Side-chain preferences of a minibinder against an LprI domain

The binder covers a largely helical surface, with an adjoining loop, where hydrophobic side chains lie among charged ones. This surface belongs to a lysozyme inhibitor LprI N-terminal domain-containing protein from Gammaproteobacteria.

Target sequence: MIKLLLLVTTFSAFSLSATEACDQKTLSKVEYMQCLDQQLEQSKRELTTWENNHLFKLEEQASSTGRQDGLKLFNKARQTFALYTEQDCRWQFIGQLPDSKTAGAYYKQCQLYHIKQRIELLKQVHAKPQ

Starting minibinder, 89 residues: SQAEFERLRDLYADEIERIGRRPDLSIDDAIEIGGLLDEMAEELGVTDPTTINRLHGRLADLTARPTDSPPEVIARAVDNLLDAVRSVS

A model of the two together, with the target as the first chain:
């Protein structure tokens, strides 16, 4: 009689809470808003960098193929993303009134979320094999 | 005193107007205006929920405009906000 003792170790998946780059619990309200503004400016610069990377490639493709379709659609997507993001964040701002400081924080958090998600998409498309 | 109340209220209204008349009014400008509404209410002892909701309702009307709204539509929303501020008593 061979008694096989199977020790099943269950790994409890610890959910890592997403921590904001700006820590709302350790910063004053003013410092937190300034931190969000700095993160937004940094993320907008990074987004521009990744947009320009794709624009350069699309401009090369347009020159070599004589077709502007990809370039024009990418520029339309940039414009549509900016308009969508603005409106999606404004309804969240309005929803927090009369608490104007919370409304402002919600707007900036929303902007940062959309911009970071867009950056990740552009990075993934860039990394795809040809 | 009532005279001091109205003087202080009107100083806030003037500052709100200065911001609201900026070209290409932004959400950062709207946040600044919201902060001024809150400071005014605190300093004047305004706690009436109807008054507070009317003030912030006008701010919501201003920020609900599409980003490409005609300037006269934005100006009218600013005028409505200022009317609400100047009517606080």
């Amino acid at each position: 009689m061979i008694k096989l003792l199977l020790l099943v170790t269950t790994f409890s998946a610890f959910s890592l809470s997403a921590t904001e780059a700006c820590d709302q619990k350790t910063l004053s309200k003013v410092e937190y808003m300034q931190c969000l503004d700095q993160q937004l400016e940094q993320s907008k610069r990074e987004l521009t960098t990744w947009e320009n990377n794709h624009l350069f490639k699309l401009e090369e493709q347009a020159s070599s193929t004589g077709r502007q379709d990809g370039l024009k659609l990418f520029n339309k997507a940039r414009q549509t993303f900016a308009l969508y993001t603005e409106q999606d964040c404004r309804w969240q701002f309005i929803g927090q009134l009369p608490d104007s400081k919370t409304a402002g924080a919600y707007y900036k958090q929303c902007q940062l979320y959309h911009i970071k998600q867009r950056i990740e998409l552009l990075k993934q498309v860039h990394a795809k094999p040809q | 005193s009532q005279a001091e109340f109205e003087r202080l209220r009107d100083l806030y209204a003037d500052e709100i107007e200065r911001i609201g008349r900026r070209p290409d009014l932004s959400i950062d400008d709207a946040i600044e205006i919201g902060g001024l509404l809150d400071e005014m209410a605190e300093e004047l002892g305004v706690t009436d929920p109807t008054t507070i909701n009317r003030l912030h309702g006008r701010l919501a009307d201003l920020t609900a405009r599409p980003t490409d709204s005609p300037p006269e539509v934005i100006a009218r929303a600013v005028d409505n906000l200022l009317d609400a501020v100047r009517s606080v008593s």

All structures and binding outcomes here are computed predictions, with no affinity measurements behind them. Each design is compared with the baseline, the best design so far. Changes are always in the binder.

(1) If the binder's loop residue Thr67 is changed to Trp, it will likely bind about as well as before. Thr67 rests against target Glu86, whereas the indole rests against target Leu83, and binder Ile27 loses contact with target Arg90. Gain and loss may cancel, and the change is not kept.

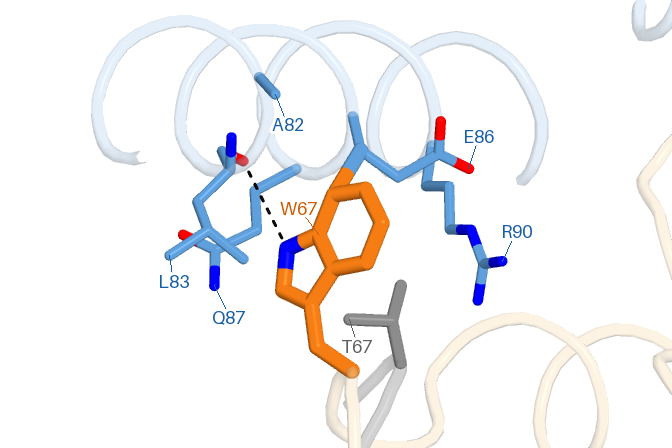
Thr67 to Trp near target Leu83 and Glu86, with the old side chain gray, the new one orange and target residues blue. Only one of the repeated predictions is pictured each time, with dashes for its possible hydrogen bonds; the text follows the consensus of the predictions, so the two can differ.

(2) The next changes are Gly34 to Tyr, Gly35 to His and His56 to Met, and predicted binding worsens. In the baseline, both helix 2 glycines graze target Ser100, and His56 in helix 3 lies against target Pro98. The variant cannot be reliably placed on the target. Crowding at the glycines is plausible, but no single change can be blamed.

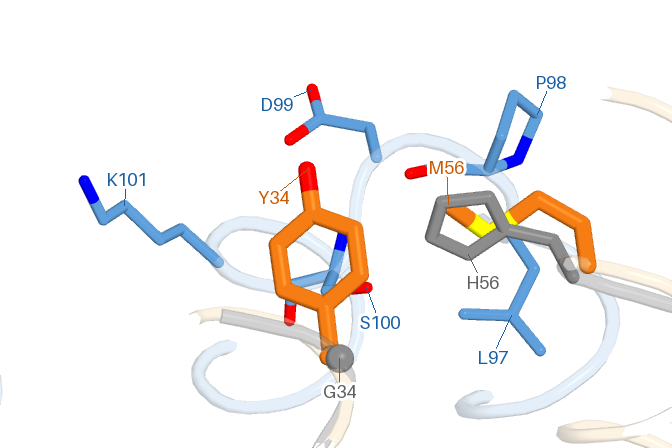
His56 to Met and Gly34 to Tyr, overlaid on the baseline pose beside target Pro98 and Ser100.

(3) With Ile27 to Gln, Ile31 to Glu and Thr63 to Gln, computed binding goes down. The original residues, on helices 2 and 3, all touch target Phe93; Ile27 also reaches target Arg90 and Tyr107, and Ile31 target Gly104. No dependable complex emerges, perhaps because more polar side chains cover an aromatic ring poorly.

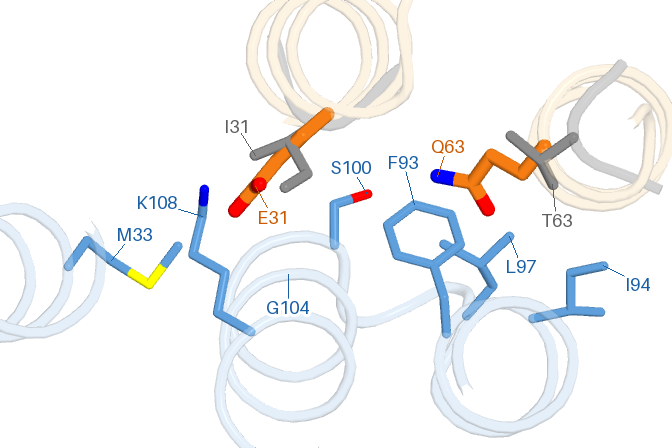
Thr63 to Gln and Ile31 to Glu, overlaid on the baseline pose near target Phe93 and Gly104.

(4) Consider His56 to Tyr, which is predicted to bind more tightly than the baseline. Histidine meets only Pro98 of the target loop, while tyrosine spans Leu97 as well. The larger ring probably buries more of this nonpolar patch. Tyr56 is carried forward.

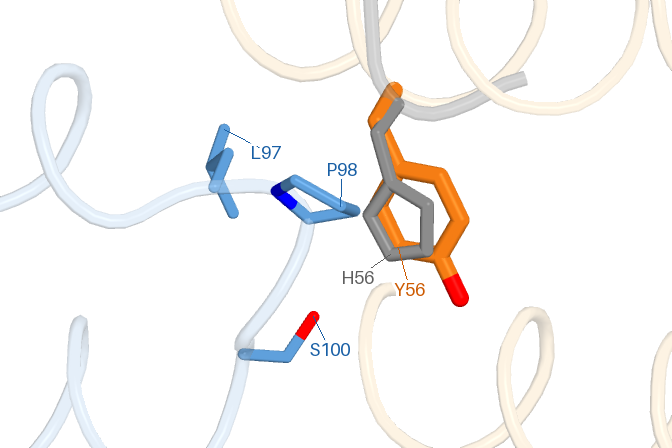
His56 to Tyr beside target Leu97 and Pro98.

(5) If Asp38 in helix 2 is changed to Thr, the binder is expected to bind less well. Aspartate brushes target Pro98, Ser100 and Lys101, but threonine holds no lasting contact, and binder Ile27 parts from target Arg90. Removing a negative charge near the lysine may account for the decline.

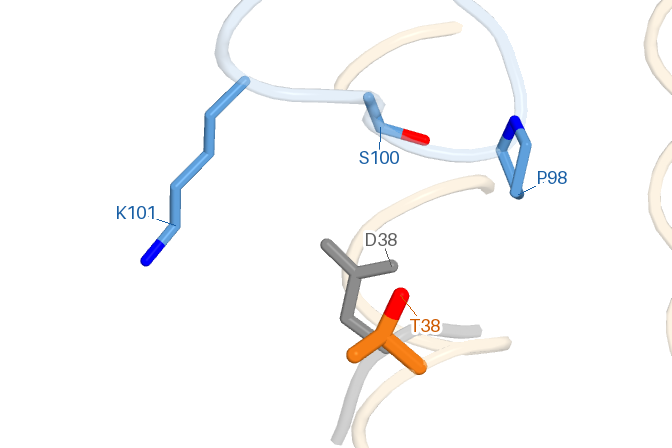
Asp38 to Thr near target Pro98, Ser100 and Lys101.

(6) Here the change is Leu59 to Ala, and modelled binding worsens sharply. Leucine extends from helix 3 to target Leu97, and without it no convincing bound arrangement is found. A methyl group is presumably too short to maintain this hydrophobic contact.

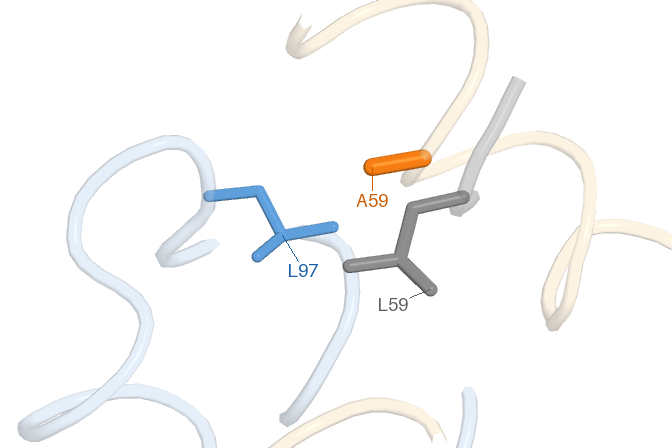
Leu59 to Ala opposite target Leu97.

(7) With Ile27 to Trp, predicted binding falls steeply. Isoleucine fits among target Arg90, Phe93 and Tyr107, whereas the tryptophan variant has no reliable placement. The rigid indole may be too bulky for this site.

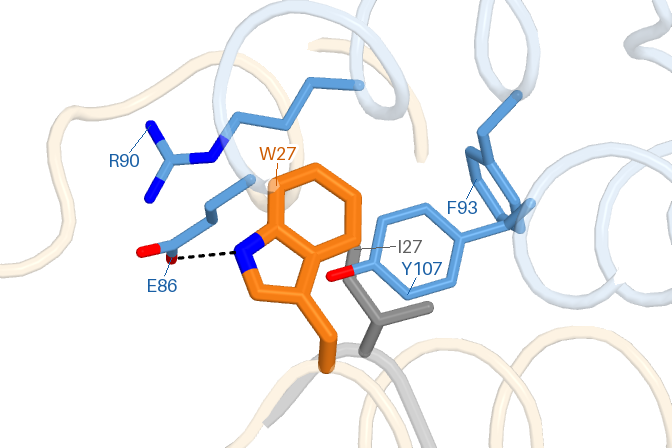
Ile27 to Trp among target Arg90, Phe93 and Tyr107.

(8) Consider Tyr56 to Lys, which is predicted to bind more loosely than the baseline. The ring covering target Leu97 and Pro98 gives way to a flexible, charged chain, and the binder's position becomes uncertain. This suggests that the patch prefers a broad, uncharged face.

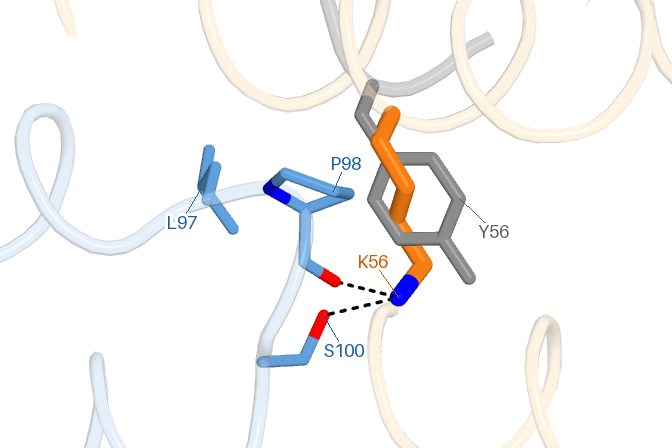
Tyr56 to Lys beside target Leu97 and Pro98.

(9) If Gly34 is changed to Leu, the binder is expected to bind far worse. Glycine only skims target Ser100, yet the leucine variant yields no trustworthy complex. The absence of a side chain may be what lets helix 2 approach closely.

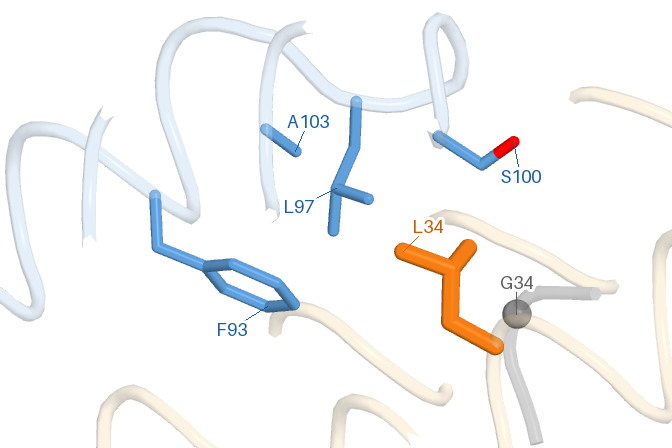
Gly34 to Leu near target Phe93, Leu97 and Ser100.

(10) This design combines Ala30 to Tyr, Ile31 to Ser and Thr67 to Tyr, and computed binding worsens greatly. In the baseline, Ala30 grazes target Phe93, Ile31 covers target Phe93 and Gly104, and Thr67 meets target Glu86. New contacts cannot be assigned. Since position 67 tolerates tryptophan, suspicion falls on crowding at 30 or lost packing at 31, though neither is isolated.

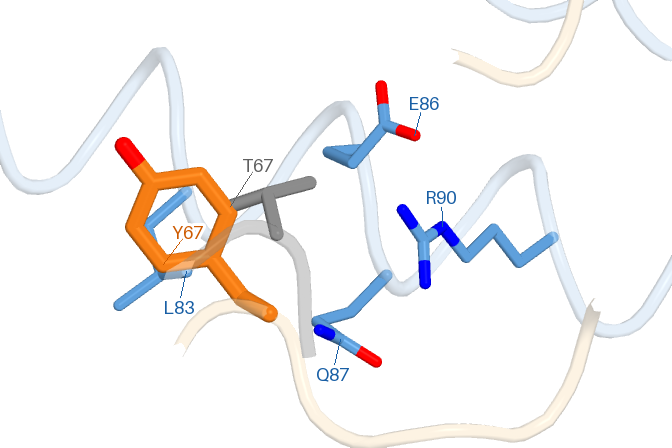
Thr67 to Tyr near target Leu83, Glu86 and Gln87.

(11) With Ile27 to Val, Leu59 to Ala and Ala64 to Tyr, predicted binding drops sharply. The side chains facing target Tyr107 and Leu97 shorten, while Ala64, lightly touching target Ile94, grows. No clear binding mode remains. Leu59 to Ala is very damaging alone, so little can be inferred about its companions.

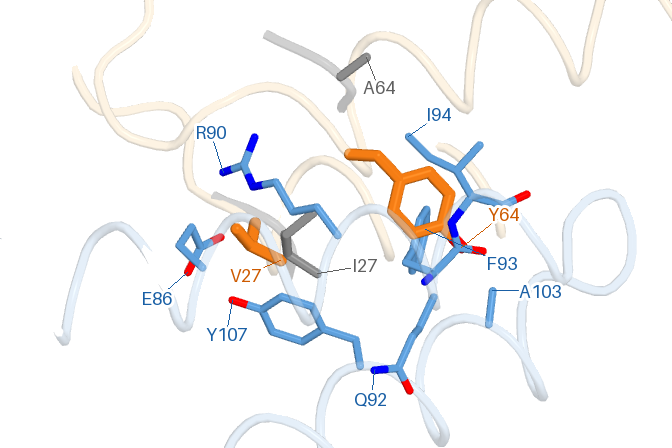
Ile27 to Val and Ala64 to Tyr, overlaid on the baseline pose near target Phe93, Ile94 and Tyr107.

(12) Consider Ile27 to Met, which is modelled as binding far more tightly than the baseline. Methionine keeps the same target partners, Arg90, Phe93 and Tyr107. Further along helix 2, the Gly34 backbone and Asp38 gain hydrogen bonds to target Ser100. A flexible, unbranched side chain may let the whole helix settle better. Met27 joins the baseline.

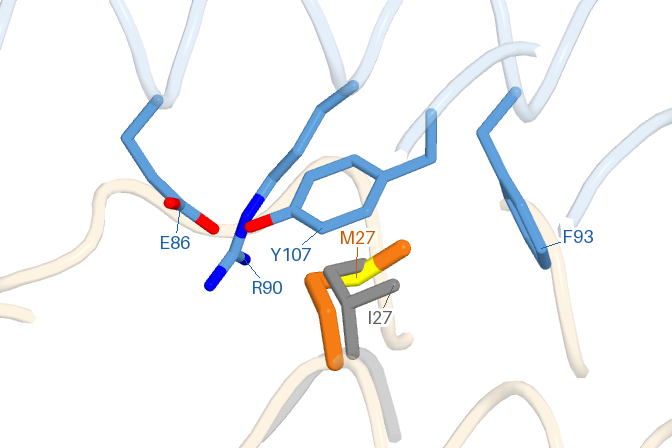
Ile27 to Met among target Arg90, Phe93 and Tyr107.

(13) If the binder is given Gly35 to Phe, Thr63 to Val and Thr67 to Leu, it is expected to bind better. Phe35 lies against target Ser100 and Lys101, where glycine hardly reached the serine. Val63 retains the backbone hydrogen bond to target Arg90 and the contact with Phe93, adding packing against Arg90 and Ile94. Leu67 reaches beyond target Glu86 to Leu83, Gln87 and Arg90. Binder Arg65, however, loses its backbone hydrogen bond to target Arg90, and their positive charges now sit close. Broader packing seems to outweigh that cost, and the changes are kept together, their separate contributions unknown.

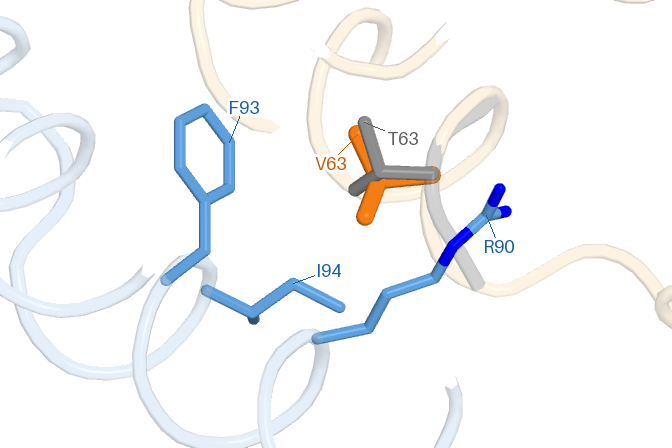
Thr63 to Val beside target Arg90, Phe93 and Ile94.

(14) Here the changes are Met27 to Glu, Phe35 to Asp and Asp38 to Glu, and predicted binding worsens severely. Met27 and Phe35 supply packing in the baseline, while Asp38 hydrogen-bonds to target Ser100 and forms a salt bridge with target Lys101. The variant finds no credible placement, possibly because carboxylates are costly to bury where nonpolar groups sat.

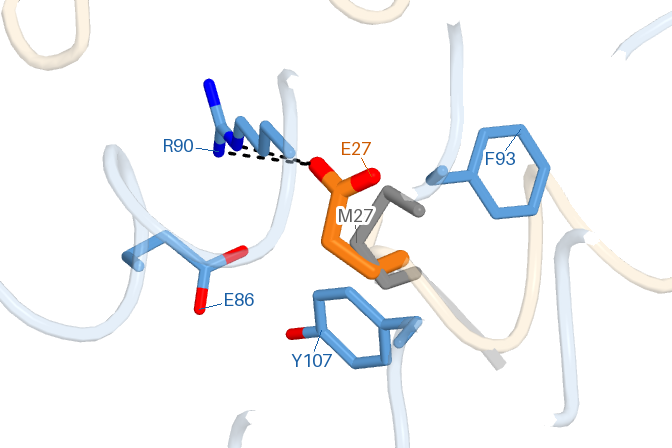
Met27 to Glu among target Glu86, Arg90, Phe93 and Tyr107.

(15) With Val63 to Glu, computed binding goes down. Glutamate keeps the backbone hydrogen bond to target Arg90 and the contacts with Phe93 and Ile94, but trades packing on the arginine for a salt bridge. That ion pair apparently fails to repay the cost of stripping water from a charge beside hydrophobic residues.

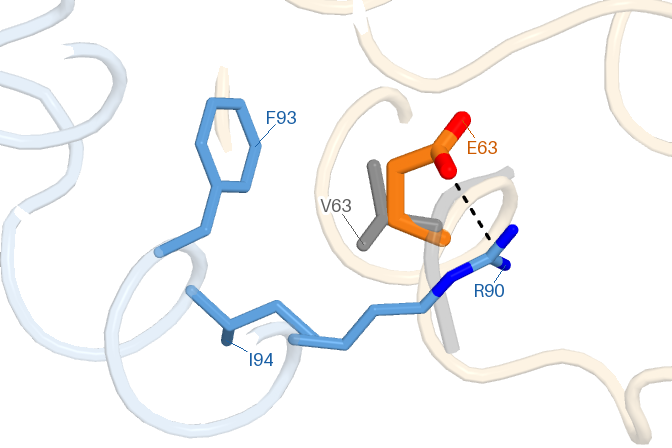
Val63 to Glu beside target Arg90, Phe93 and Ile94.

(16) Consider Gly34 to Tyr on its own, which is predicted to bind far more loosely than the baseline. In place of glycine's backbone hydrogen bond to target Ser100, tyrosine contacts target Phe93, Leu97, Asp99, Ser100 and Ala103 and hydrogen-bonds to the nearby backbone. Binder Phe35 leaves target Ser100 and Lys101 for Lys29, which also pairs with binder Asp38, and binder Leu59 meets target Phe93. The added contacts do not themselves explain the loss, but the new partners suggest that bulk here displaces the binder, consistent with the leucine result.

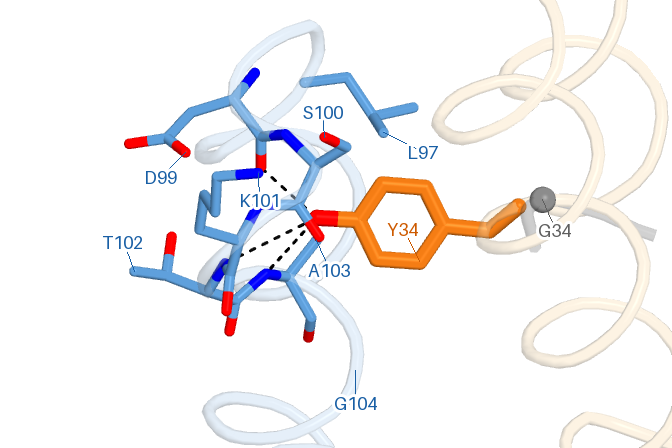
Gly34 to Tyr near target Leu97, Asp99, Ser100 and Ala103.

Design 13 is the best overall. It carries Met27, Phe35, Tyr56, Val63 and Leu67, has a confidently modelled interface, and is predicted to bind far better than the start.

Its sequence: SQAEFERLRDLYADEIERIGRRPDLSMDDAIEIGFLLDEMAEELGVTDPTTINRLYGRLADLVARPLDSPPEVIARAVDNLLDAVRSVS

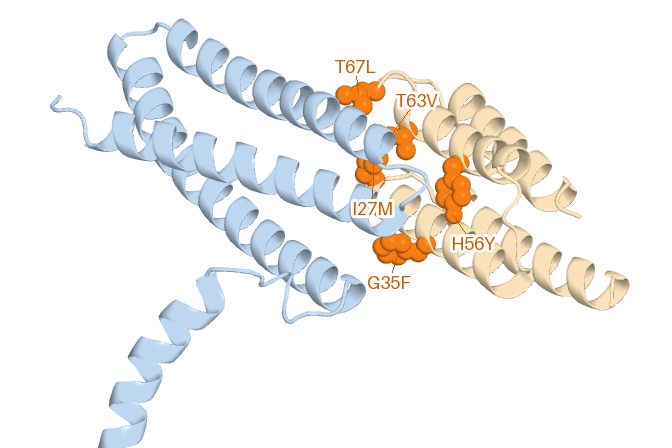
The final complex, with the target pale blue, the binder pale orange and side chains that differ from the start as orange spheres.

The predictions favor a binder that covers target Phe93, Ile94, Leu97 and Pro98 with well-fitted, largely nonpolar side chains. On helix 2, this means flexible methionine at 27 alongside isoleucine at 31. On helix 3, it means tyrosine at 56, leucine at 59 and valine at 63, with Ile52 and Ala60 adding contacts whose importance is untested. Glycine at 34 and aspartate at 38 suit the region around target Ser100 and Lys101. Phe35 and Leu67 extend the packing and are favored as a set with Val63. The predictions disfavor bulk at 34, tryptophan at 27, a shortened side chain at 59, threonine at 38, and charges at packing positions such as 56 and 63, even where a salt bridge can form.